# Design review: a nanobody against SpoVG

A tyrosine near the C terminus of the bacterial septation protein SpoVG sits between the CDR1 and CDR3 loops of the starting nanobody, offering both a packing surface and backbone hydrogen bonds.

Target: MSGIEITEIKIYPFDTSGVGGKTLAMAEITVNNALLIRGFRVIQTKSGGLFVGFPSVKGKDGKWRDQVAAIDNLAQTTIRDRIIEEYKNYGA

Starting binder: QVQLVESGGGLVQAGDSLRLSCAASGRTSSLAWMGWFRQAPGKERERVASIVLEADVIDYADSVKGRFTISRDNAKRTLYLQMNTLKPEDTAVYYCAARSFGGERYWGQGTQVTVSS

All structures and binding outcomes here are computed, not measured. Numbering is sequential along each chain. Each variant is built on and compared with the reference, the best design so far.

## The CDR2 and CDR3 loops

The first variant combines E to R at position 54 with S to D at position 100. In CDR2, E54 hydrogen-bonds to the backbone of target T16 and S17, near the like-charged D15; in CDR3, the S100 backbone bonds to target Y90. I'd call the pair a loser for predicted binding. No reliable pose emerges, so relieving the apparent charge repulsion seems insufficient in this combination.

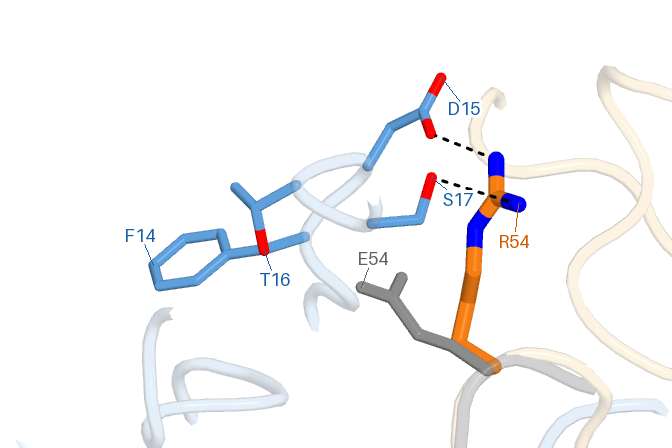
E to R at position 54, with the old side chain gray, the new one orange and target F14, D15, T16 and S17 blue. These views use one predicted model apiece and draw its polar contacts as dashes; the discussion ignores those that don't recur across predictions.

G to L at position 103 replaces a CDR3 glycine that grazes target Y90. With this replacement, binding is predicted to fall sharply. The binder's placement becomes uncertain, perhaps because the loop needs glycine's small size or backbone freedom.

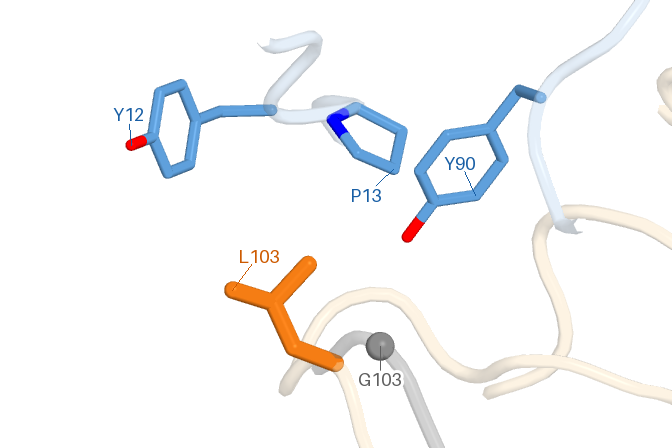
G to L at position 103, with target Y12, P13 and Y90.

F to D at position 101 comes with R to F at position 105. Binder F101 lies against target P13, F14 and D15, while R105 hydrogen-bonds to the target backbone at G91 and A92. The modelled consequence for complex formation is a large loss. The pose is unresolved; an acid near target D15 and the removal of arginine's hydrogen-bond donors are both plausible costs.

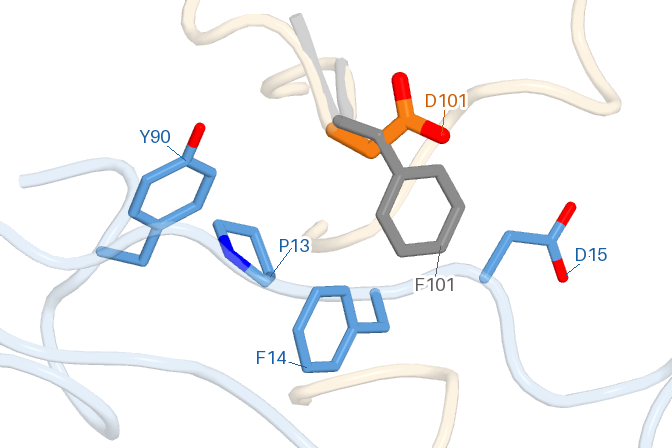
F to D at position 101, overlaid on the reference pose beside target P13, F14, D15 and Y90.

In CDR2, L to W at position 53 accompanies A to D at position 55. L53 has no consistent target contact; A55 touches target L24 and bonds through its backbone to target Q44. Under this variant, interaction is expected to be strongly disfavoured. No dependable complex results. Charge beside a leucine may be costly, or tryptophan may distort the loop.

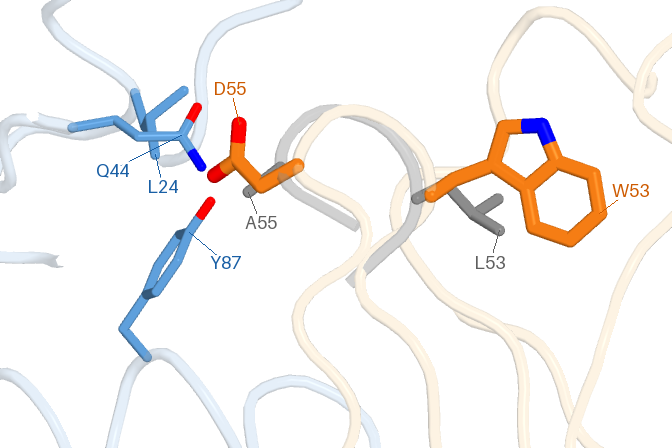
L to W at position 53 and A to D at position 55, overlaid on the reference pose with target L24, Q44 and Y87.

Next are R to K at position 99 and F to G at position 101. Binder R99 rests against target Y90 and G91 and bonds to the Y90 backbone; F101 covers the target's P13–D15 stretch. Against the reference, the pair greatly lowers predicted affinity. New contacts cannot be assigned, and losing either the guanidinium group or the ring could be responsible.

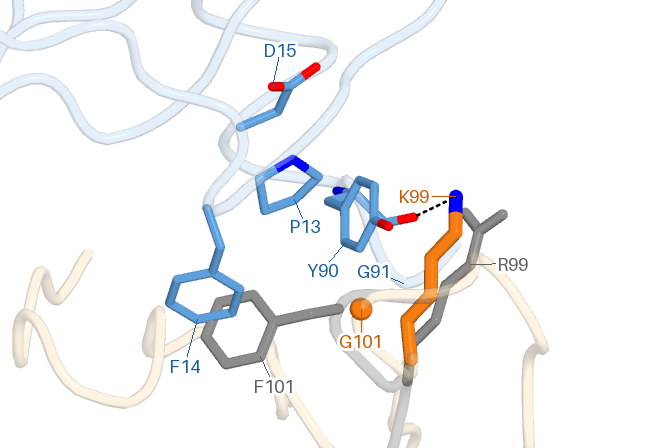
R to K at position 99 and F to G at position 101, with target P13–D15, Y90 and G91.

A to Y at position 55 and F to R at position 101 alter the residues touching target L24 and P13–D15, respectively. This binder is modelled to hold the target far more loosely. It finds no clear placement, possibly through crowding at 55 or charge against a partly nonpolar patch.

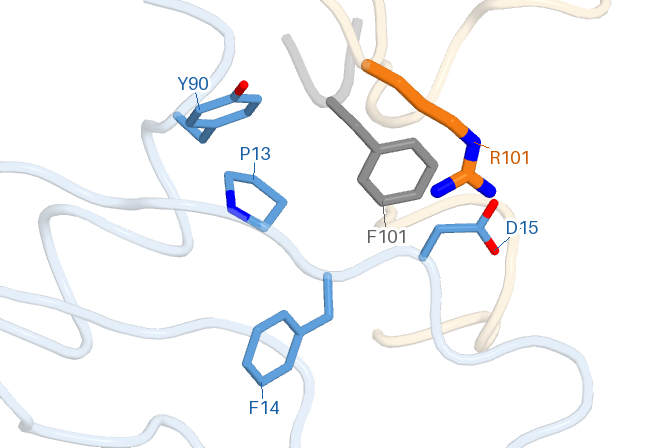
F to R at position 101, with target P13, F14, D15 and Y90.

## Around target Y90 and P13

W to Y at position 33 changes a CDR1 residue that lies against target Y90 and G91 and hydrogen-bonds to the target K88 backbone. I'd call this a heavy loser for computed binding. The pose is uncertain. Tyrosine probably cannot reproduce both the indole's broad face and the position of its donor.

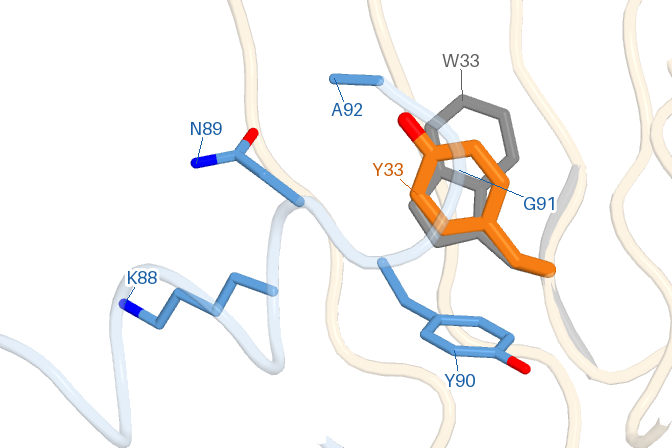
W to Y at position 33, overlaid on the reference pose with target K88–A92.

E to N at position 54, beside target D15–S17, is paired with F to K at position 101, beside target P13–D15. If both are applied, predicted binding drops steeply. No trustworthy contacts emerge. Both shift charge in a direction that should suit target D15, suggesting that charge matching alone is not enough.

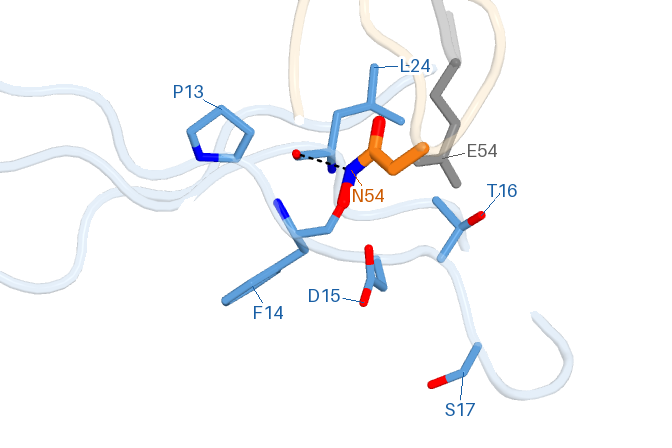
E to N at position 54, with target P13–S17 and L24.

G to L at position 102 replaces another CDR3 glycine that only brushes target Y90. For complex formation, the prediction is a large loss. No pose is well supported, and so faint an original contact does not explain why; altered loop shape might.

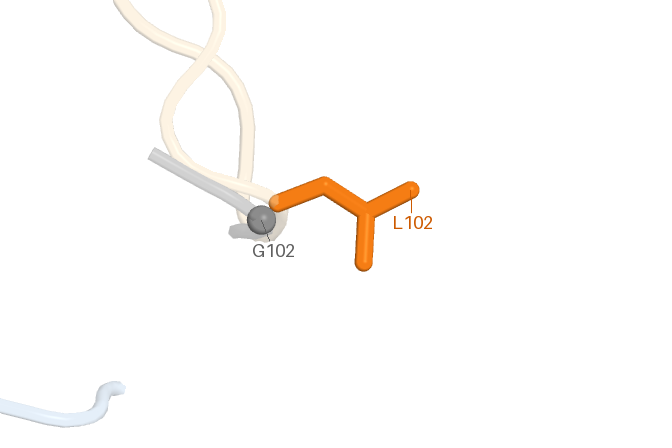
G to L at position 102, with no target residue close enough to draw.

W to L at position 33 and F to L at position 101 replace the rings contacting target K88, Y90 and G91 on one side and P13–D15 on the other. Interaction is predicted to be heavily disfavoured. The complex is poorly defined. Leucine stays hydrophobic but lacks a flat face or a side-chain donor, which may matter here.

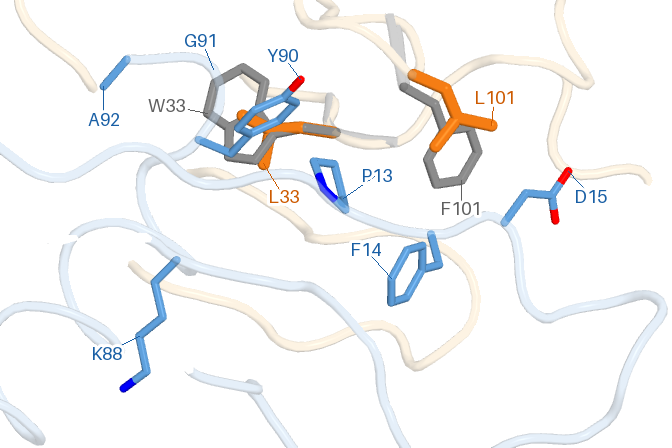
W to L at position 33 and F to L at position 101, overlaid on the reference pose near target P13–D15, K88 and Y90.

A to L at position 32 joins F to W at position 101. In CDR1, A32 touches target P13 and Y90, sharing P13 with binder F101. The pair takes computed affinity far below the reference. No convincing pose remains, and either larger side chain could overfill this space.

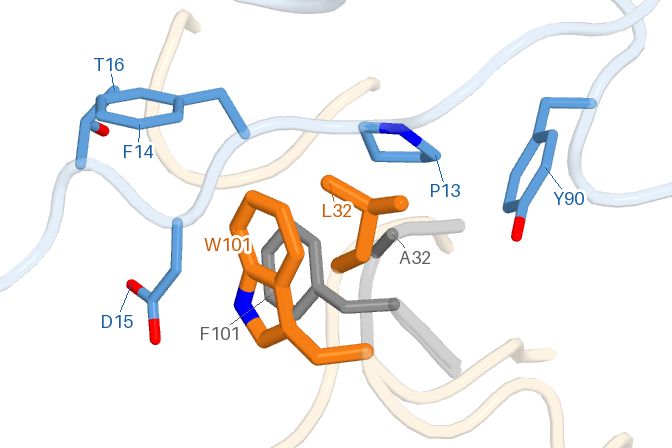
A to L at position 32 and F to W at position 101, with target P13–T16 and Y90.

## The target helix and neighbouring strands

S to K at position 29 comes with V to I at position 52. In CDR1, S29 skims target D15; in CDR2, V52 meets Y87 and K88 on the target helix. This variant is predicted to bind more tightly and becomes the reference, carrying both replacements forward. K29 still only skims target D15, while I52 contacts target Y87 but no longer K88. Better nonpolar fit or longer-range attraction might help, but the contacts credit neither replacement.

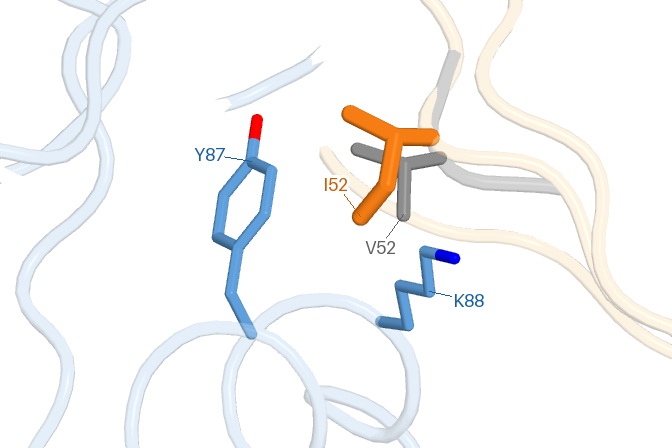
V to I at position 52, with target Y87 and K88.

A to L at position 32 now appears alone, at the contact with target P13 and Y90. I'd call it a loser by a wide margin for predicted binding. The binder has no settled placement, consistent with a space that fits a methyl group but not leucine.

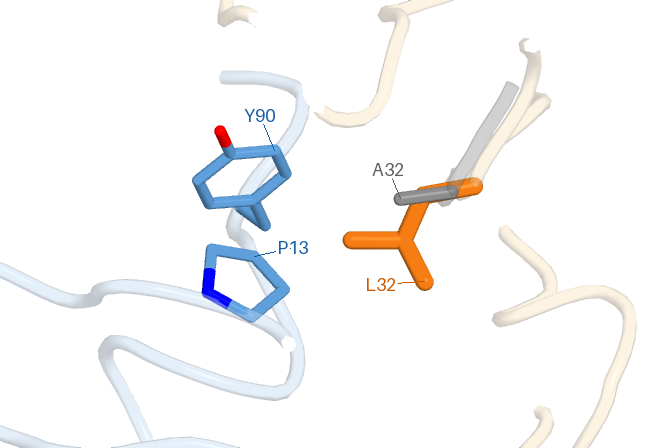
A to L at position 32, with target P13 and Y90.

E to Y at position 54 replaces the acid that, in this reference, touches target D15 and T16 and hydrogen-bonds to T16 and S17. With it, modelled binding goes up, and the variant becomes the reference. Y54 nestles against target P13, F14 and L24, hydrogen-bonding to the L24 backbone and to Y87. Binder R47 also gains packing with target N89, and binder S50 a bond to the target K88 backbone. Tyrosine probably helps by removing repulsion, covering nonpolar surface and anchoring its hydroxyl.

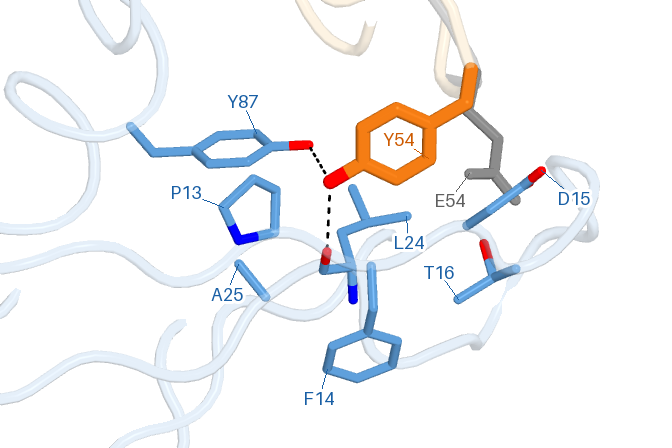
E to Y at position 54, with target P13–T16, L24, A25 and Y87.

Y to I at position 54 accompanies V to T at position 57. Y54 bridges target P13, F14, L24 and Y87; V57 touches target L50 and K88. The computed effect on complex formation is a large loss. I54 lies against target D15–S17 instead, T57 keeps only target K88, and binder S50 loses its hydrogen bond. Both the missing tyrosine network and reduced nonpolar contact at 57 may contribute.

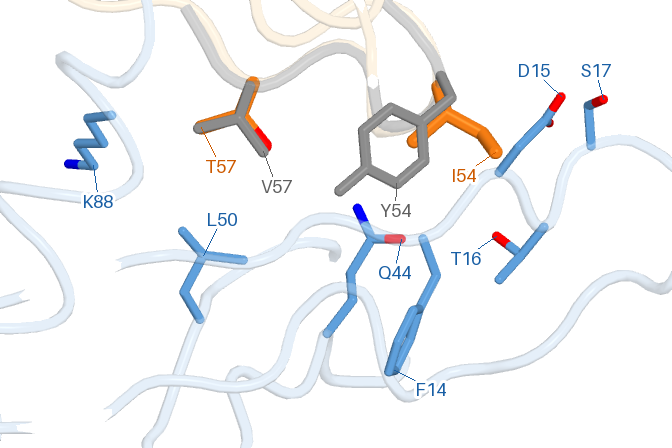
Y to I at position 54 and V to T at position 57, with target F14–S17, Q44, L50 and K88.

Y to W at position 54 and F to Y at position 101 change two rings that share target P13 and F14. Under this variant, interaction is expected to be much less favourable. Its geometry is uncertain. Tryptophan lacks the hydroxyl at 54, and an added hydroxyl at 101 may not fit.

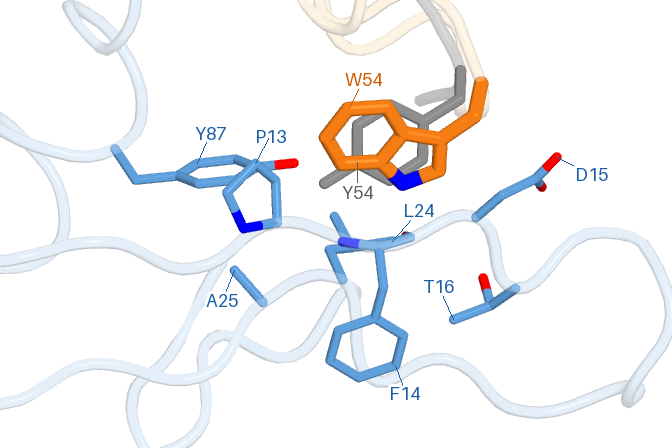
Y to W at position 54, with target P13–T16, L24, A25 and Y87.

## The whole interface

The best design carries S to K at position 29, V to I at position 52 and E to Y at position 54. Its predicted binding is far better than the start's, with moderate confidence in the interface.

Final binder: QVQLVESGGGLVQAGDSLRLSCAASGRTKSLAWMGWFRQAPGKERERVASIILYADVIDYADSVKGRFTISRDNAKRTLYLQMNTLKPEDTAVYYCAARSFGGERYWGQGTQVTVSS

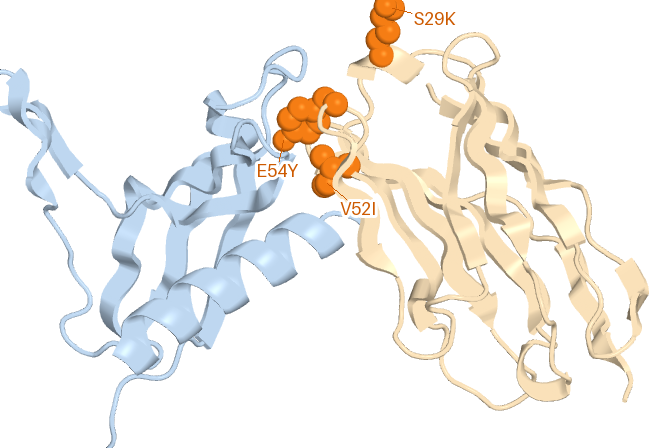
The final complex, with the target pale blue, the binder pale orange and side chains that differ from the start as orange spheres.

The predictions favour tyrosine at binder position 54, reaching target P13, F14, L24 and Y87. They also favour tryptophan at 33 along the target's C-terminal backbone, a small residue at 32, and glycine over leucine at 102 and 103. Each preference rests on a single replacement.

Evidence from paired replacements is less specific. It supports keeping binder F101 against target P13–D15, arginines at 99 and 105 for backbone hydrogen bonds, compact nonpolar residues at 55 and 57, and K29 together with I52. The models argue against adding bulk near target Y90, trading interface rings for charges, or assuming that one aromatic side chain can stand in for another.